Q: What surface of the target does this antibody Fv cover?

A: The target is a GYF domain-containing protein from Pseudomonadota. The Fv covers a patch of strands, loops and part of a helix, where arginines lie among aromatic and aliphatic side chains. The structures here are predicted, and every binding outcome is computed from them rather than measured.

Q: Here is the target sequence: MSDVATLKSATTNKWWVQIRGRAFGPYSIEQMATFLTEGRVRPTTLVSANGKSDWTEARRVMALRGLRKPANANDAEEAANVFVHAEIFSGSWMAFMAALESMGFVCDLGPGLWLVRTRFTSGIIRNALSQTLERGDRFVVIDATRDRLAWFNLGPEVDVRINKVWNGPLRVEAANEQR

And here is the starting antibody: VH: QVQLQQSGPGLVKPSGTLSLTCAVSGASNYHLSEDSWVRQSPGRGLEWIGGIFDNGKINYSPSLKSRVTMSVDQPKNQFSLHLTSVTAADTAVYYCARLDINGDYWGQGTLVTVSS VL: DIQLTQSPSSLSVSVGDRVTITCRASQAKSNSLAWYQQKPGKAPKLLLYAADKLQSGVPSRFSGSGSGTDFTLTISSLQPEDFATYYCQHLDRYDFFGGGTKVEIK

A model of the two together, with the target as the first chain:
């Protein structure tokens, strides 16, 4: 006899989310888990299984309890989005960039600022980058994986590259049509 | 910050097709969002034309439904408006807009004049 | 289809006045009603959503109320930057706008 988890999966795979008074959906339970993890759906965000009625806070919905991602592949679920800002006054620029590029896919966001799609932690990245620099250089590493990204006036090529890097897989595979 | 940049011709001949494009920048994702077109005739109020949800569902204003088409070019992060068989009554400032978790964002507006 | 009737169509008021604008829907639907401010030559700007919720960055002198068919936008003490045209919009399958209310200096 199937249990409650099986029945939930069979009966509640379409969800609607209320954002600013408007209903969006339907979304799968997997998409909902992603939205909750990313913070786009908060515990207090109203959700519904039918899109019309029974709007209930996400934290009170048994099907959404746990807020955990599906089981990870060695892929986007394990990947991090990291910002690095550096001021490099020494001649260490090439060594720094080689180290940075060795740790993931890099998007140049302007003078001394990079977005990196990586499987490494901010601490590992800090340790690796610091070994390429001199005492007068400085940088900060920010893991923003669970945040939202917004920007202004970076140009159309960067707009496309940010989206590919932010959501892209870390493995070398045939390109997916990402949206 | 999300920006919407409109492009398209500002002059269209009667019985022709009005075509506008809105390019979206400054956002990393498009789920939980809706893209729309709104117009405003000179000295008049706002008129909703139609909207496209992130899942591809499109709703058109009933008064324009027979003449309007909207579409999305996801690789370019753009959406477009086409209005056929235009007359002088279609002269207006056309706005594109996006509603998402952070609020609303509007294009700069494009005055489209329908004239011989 | 829902029709939205705003009243009044215009107001002549002074700085410091309390301003009340009404939006009436032809049918009782959801409370997914938004209010917008538009200044000449500019795109509309969202003030309130879901009838009574204040958009981020909007001053607290703006408030909304109502449900069903009758909705109200209130400006508790008009400031010089509040002279503009205000629109309601009902967010449903069709996102129709009200006719607008122009708020002018007396």
């Amino acid at each position: 006899m199937s249990d409650v988890a099986t029945l939930k999966s069979a009966t509640t795979n379409k969800w609607w989310v209320q954002i600013r008074g408007r209903a969006f959906g339907p979304y799968s339970i997997e998409q909902m888990a992603t939205f909750l993890t990313e913070g786009r759906v908060r515990p207090t965000t109203l959700v519904s299984a039918n899109g019309k009625s029974d709007w209930t806070e996400a934290r009170r919905v048994m099907a959404l309890r746990g807020l955990r991602k599906p089981a990870n592949a060695n892929d986007a679920e394990e990947a991090a989005n990291v910002f690095v800002h550096a001021e490099i006054f020494s001649g260490s620029w090439m060594a720094f960039m080689a180290a940075l590029e060795s740790m993931g896919f890099v998007c140049d966001l302007g003078p001394g600022l990079w977005l990196v799609r990586t499987r490494f932690t901010s601490g590992i990245i800090r340790n690796a980058l610091s070994q390429t620099l001199e005492r007068g250089d400085r940088f900060v590493v920010i893991d923003a994986t669970r945040d939202r990204l917004a920007w202004f006036n970076l140009g159309p090529e960067v707009d496309v590259r940010i989206n590919k890097v932010w959501n892209g897989p870390l493995r070398v595979e045939a390109a997916n049509e990402q949206r | 910050q999300v920006q919407l940049q409109q492009s398209g011709p500002g002059l269209v001949k009667p019985s022709g097709t009005l075509s506008l494009t809105c390019a979206v920048s400054g956002a990393s994702n498009y789920h939980l969002s809706e893209d729309s077109w709104v117009r405003q005739s000179p000295g008049r109020g706002l008129e909703w034309i139609g909207g496209i949800f992130d899942n591809g569902k499109i709703n058109y204003s009933p008064s324009l439904k027979s003449r309007v088409t909207m579409s999305v070019d996801q690789p370019k992060n753009q959406f477009s408006l086409h209005l056929t068989s235009v007359t002088a009554a279609d002269t207006a400032v056309y706005y594109c807009a996006r509603l998402d978790i952070n609020g609303d964002y509007w294009g700069q507006g494009t005055l489209v004049t329908v004239s011989s | 289809d829902i029709q939205l009737t705003q009243s009044p169509s215009s107001l002549s008021v002074s700085v410091g006045d309390r301003v009340t604008i009404t939006c009436r829907a032809s049918q009782a639907k959801s409370n997914s009603l938004a209010w917008y401010q538009q200044k000449p030559g500019k795109a509309p700007k969202l003030l309130l959503y879901a009838a009574d919720k204040l958009q981020s960055g909007v001053p607290s002198r703006f408030s909304g109320s109502g449900s069903g068919t009758d909705f109200t936008l209130t400006i508790s003490s008009l400031q010089p930057e509040d002279f503009a045209t205000y629109y309601c919009q009902h967010l449903d399958r069709y996102d129709f706008f009200g006719g607008g209310t122009k708020v002018e200096i007396k």

How are the mutants compared?

A: Each is made from the reference, the best design so far, and judged against it. Antibody residues are marked heavy or light, and numbering is sequential along each chain, not by an antibody scheme.

Q: Tell me whether heavy G26S affects how the antibody binds the target.

A: It doesn't appear to in the predictions, so the starting design stays the reference. Neither glycine nor serine makes a lasting target contact at this CDR-H1 position.

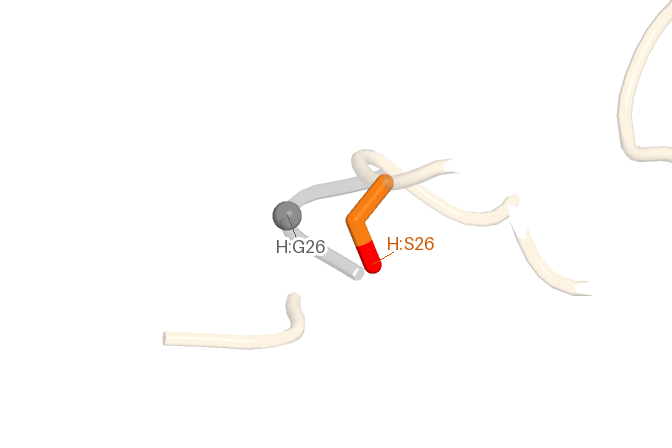
Heavy G26S, with no target residue near enough to draw; close-ups show old side chains in gray, new ones in orange and target residues in blue. Here and below, any dashes link polar atoms that lie close in one sampled model; the text counts only contacts that most of the models share.

Q: Is the light Q55D mutant a stronger binder?

A: Yes, it is predicted to be stronger, and it becomes the reference. In CDR-L2, glutamine's hydrogen bond to target R20 gives way to a salt bridge from aspartate. Pairing with the arginine's charge probably outweighs the contacts lost elsewhere, including a backbone hydrogen bond from heavy N102 to that same arginine.

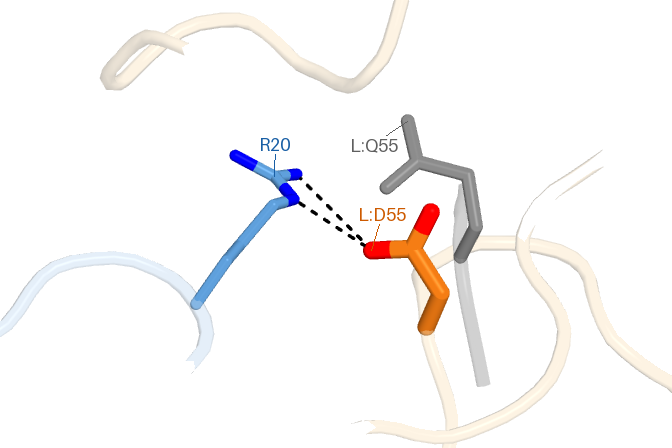
Light Q55D beside target R20.

Q: Does light S32L improve recognition of the target?

A: No, predicted recognition worsens, and serine stays. This CDR-L1 serine hydrogen-bonds to the backbone of target G21, which a leucine side chain cannot do. That may explain the loss, but the mutant's placement is too uncertain to say what leucine touches.

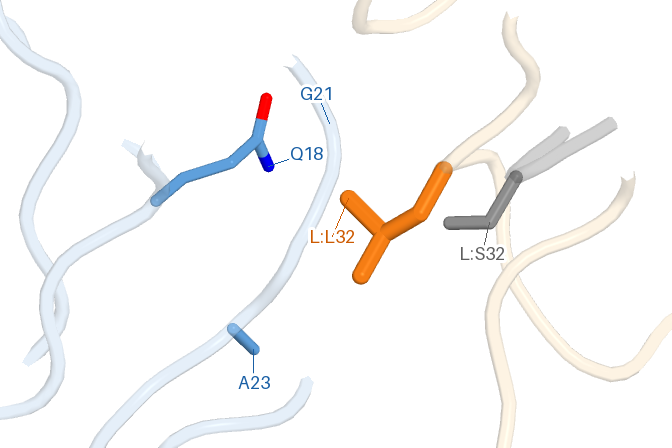
Light S32L with target Q18, G21 and A23.

Q: Does heavy I101S affect binding?

A: It isn't predicted to, so the reference stands. The CDR-H3 isoleucine rests against target I19 and R40. Serine keeps the first contact and the backbone hydrogen bond to target R20, while heavy N29 picks up contact with target R40. A large side chain seems dispensable here.

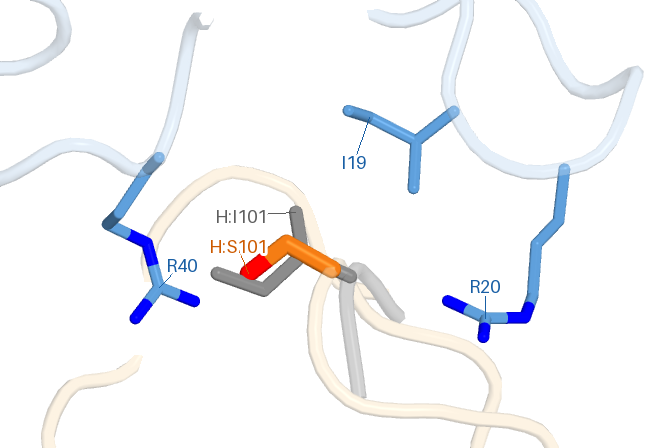
Heavy I101S with target I19, R20 and R40.

Q: Is the heavy N102Q mutant a stronger binder?

A: No, it is expected to bind about as well, and it is not kept. This CDR-H3 residue only grazes target R20, and lengthening the amide side chain leaves that unchanged.

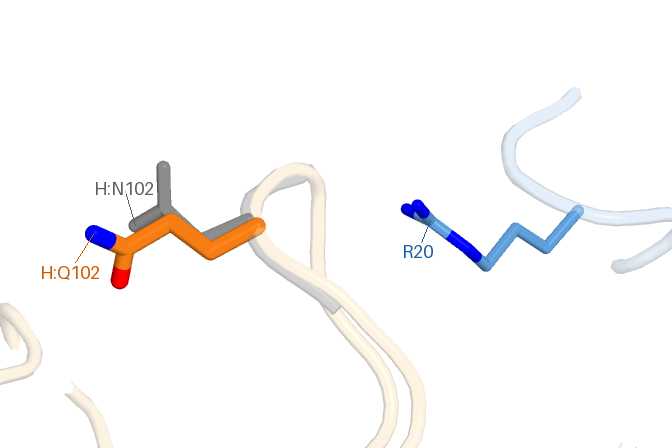
Heavy N102Q near target R20.

Q: Does light S32Y confer better recognition?

A: No, modelled recognition worsens, so serine again stays. Tyrosine hydrogen-bonds to target Q18 and W55 and lies against the former, but the bond to the target G21 backbone is gone. With leucine also faring worse, the position seems to suit a small polar residue that can meet that backbone.

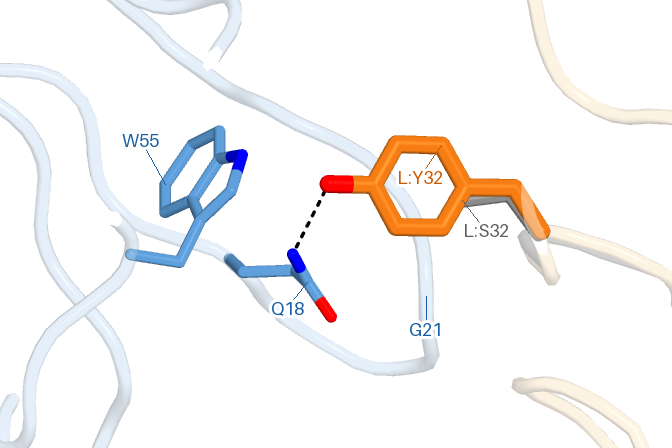
Light S32Y with target Q18, G21 and W55.

Q: Tell me whether heavy N29E alters binding.

A: Predicted binding is about the same, and the reference holds. This CDR-H1 asparagine has no consistent target contact in the reference, and glutamate merely brushes target R40 and R126 without forming a salt bridge. Heavy L32 loses its backbone hydrogen bond to target Y27 at no evident cost.

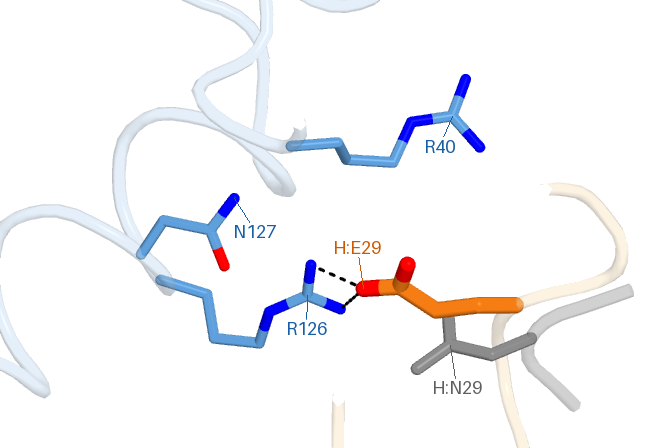
Heavy N29E with target R40, R126 and N127.

Q: Is the heavy E34Y mutant a stronger binder?

A: Yes, it is predicted to be far stronger, making light Q55D + heavy E34Y the reference. The CDR-H1 glutamate forms a salt bridge with target R22 and touches target F24, whereas tyrosine packs against both. An aromatic ring can offer a broad face to arginine and phenylalanine alike, which may be worth more here than the charge pair.

Nearby, heavy H31 gains a hydrogen bond and packing with target E38, and heavy L32 gains contact with target R40. Backbone hydrogen bonds from heavy L32 to target Y27 and from light D92 to target R22 are lost.

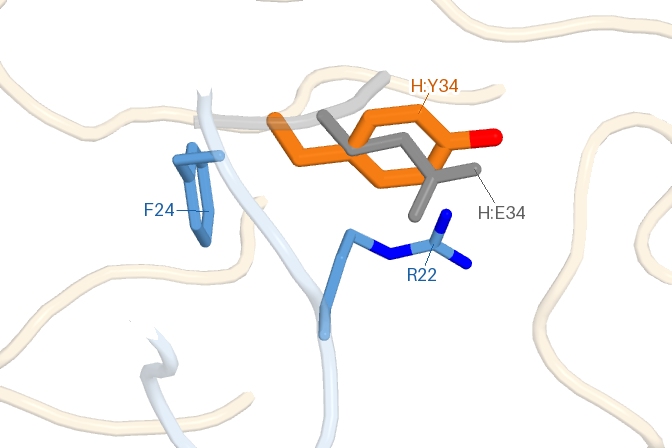
Heavy E34Y with target R22 and F24.

Q: Does heavy D104S improve recognition?

A: No, computed recognition worsens, and aspartate stays. Either residue at this CDR-H3 position hardly reaches target R20, so direct contacts don't explain it. Heavy H31 loses its hold on target E38, which suggests an indirect effect.

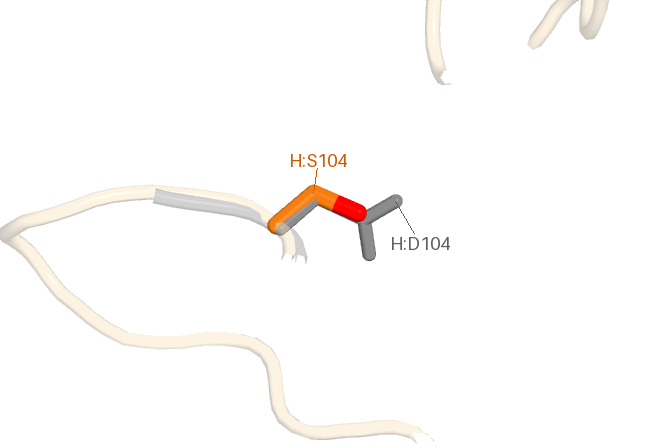
Heavy D104S, with no target residue near enough to draw.

Q: Does heavy N55L affect how the antibody binds?

A: It seems to: predicted binding weakens, and the change is dropped. The CDR-H2 asparagine hydrogen-bonds to the backbone of target G25. Leucine leans on target Y27 instead, and the contacts between heavy H31 and target E38 disappear. The nonpolar contact apparently fails to repay those losses.

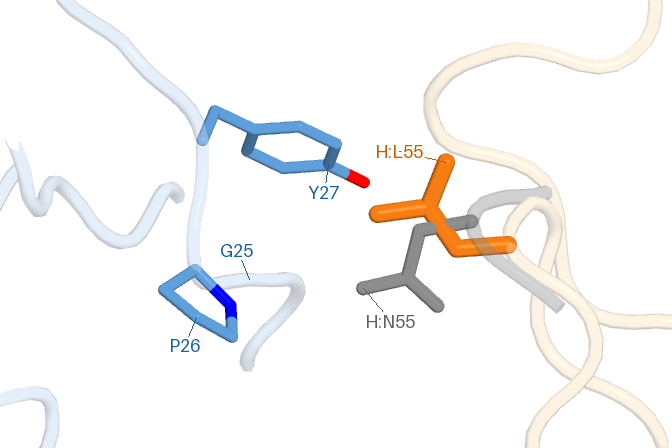
Heavy N55L with target G25, P26 and Y27.

Q: Is the heavy G103R mutant a stronger binder?

A: No, its modelled binding is about equal, so glycine stays. Despite its size and charge, arginine at this CDR-H3 position only skims target R20, as glycine does. Heavy N102 regains its backbone bond to target R20, while packing is lost between heavy H31 and target E38 and between heavy I101 and target R42.

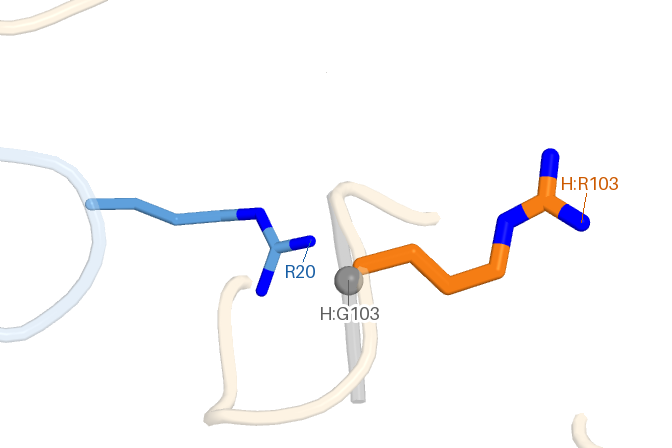
Heavy G103R near target R20.

Q: Does heavy S33V confer improved recognition?

A: Yes, predicted recognition improves, and the change joins the reference. The contacts don't show why: both residues only graze target F24, and heavy H31 loses its packing against target E38. Valine's branched side chain might steady CDR-H1 between heavy L32 and Y34, but that is conjecture.

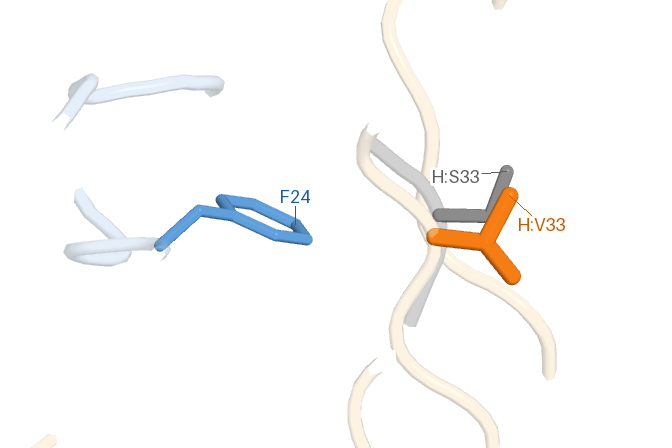
Heavy S33V near target F24.

Q: Tell me whether heavy L32F affects binding.

A: It seems to: predicted binding weakens greatly, and leucine stays. This CDR-H1 leucine nestles among target V17, F24, Y27, F35 and R40. Phenylalanine touches all of these plus target I19 and V41, but heavy S28 loses its hydrogen bond to target R40, and heavy N29 loses those it now makes to target E38 and R40. The ring may overfill the pocket and displace the neighboring loop.

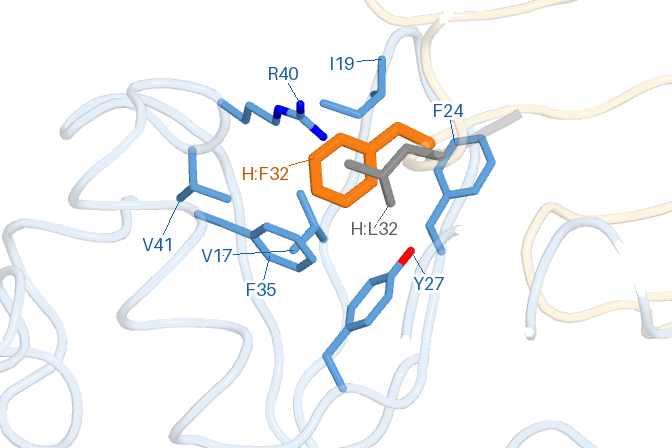
Heavy L32F among target V17, I19, F24, Y27, F35, R40 and V41.

Q: Is the heavy D54E mutant a stronger binder?

A: No, it is predicted to be far weaker and is set aside. The CDR-H2 aspartate both hydrogen-bonds to target Y27 and packs against it, while glutamate keeps only the bond. Heavy I101 gains contact with target I19, but hydrogen bonds vanish from heavy S28 to target R40 and from heavy N29 and H31 to target E38. With charge unchanged, the extra length probably upsets the fit.

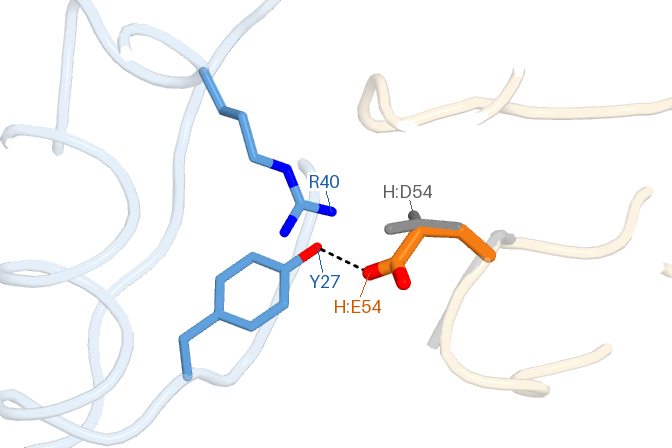
Heavy D54E with target Y27 and R40.

Q: Does light Y49R improve recognition?

A: No, computed recognition worsens, so tyrosine stays. This framework residue lies against target R20. Arginine does too, but it brings two positive charges together, and repulsion is the likely cost.

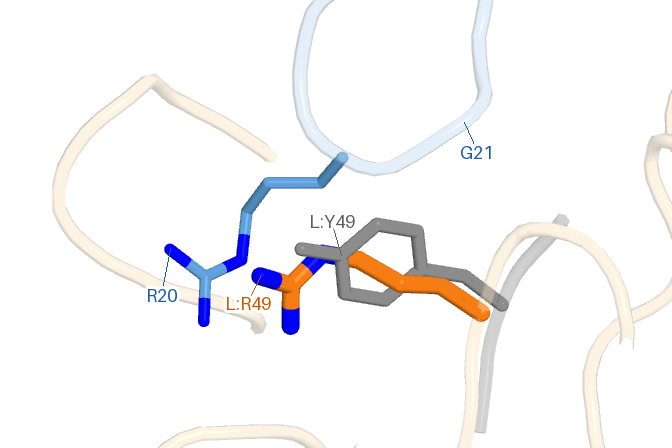
Light Y49R with target R20 and G21.

Q: Which design comes out best overall?

A: Light Q55D + heavy E34Y + heavy S33V, which is predicted to bind far better than the start and has a confidently modelled interface. Its sequence is: VH: QVQLQQSGPGLVKPSGTLSLTCAVSGASNYHLVYDSWVRQSPGRGLEWIGGIFDNGKINYSPSLKSRVTMSVDQPKNQFSLHLTSVTAADTAVYYCARLDINGDYWGQGTLVTVSS VL: DIQLTQSPSSLSVSVGDRVTITCRASQAKSNSLAWYQQKPGKAPKLLLYAADKLDSGVPSRFSGSGSGTDFTLTISSLQPEDFATYYCQHLDRYDFFGGGTKVEIK

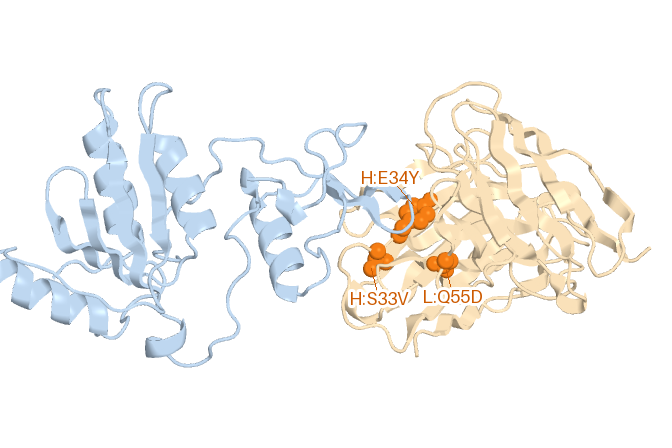
The final complex, with the target pale blue, the antibody pale orange and side chains that differ from the start as orange spheres.

Q: What does this target want from a binder?

A: The predictions favor giving target R20 and R22 each an acidic and an aromatic partner: light D55 and Y49 for the first, light D95 and heavy Y34 for the second. Heavy Y34 and F53 also cover target F24. The hydrophobic pocket beside it favors leucine over phenylalanine at heavy 32, with valine preferred to serine at heavy 33. Short polar side chains suit the close contacts: heavy D54 at target Y27, heavy N55 at the target G25 backbone, and light S32 at the target G21 backbone.

The changes tried at heavy 26, 29 and 101 to 103 make little predicted difference. The predictions argue against added bulk at heavy 32 or light 32, a longer acid at heavy 54, leucine at heavy 55, serine in place of heavy D104, and a positive charge pressed against target R20.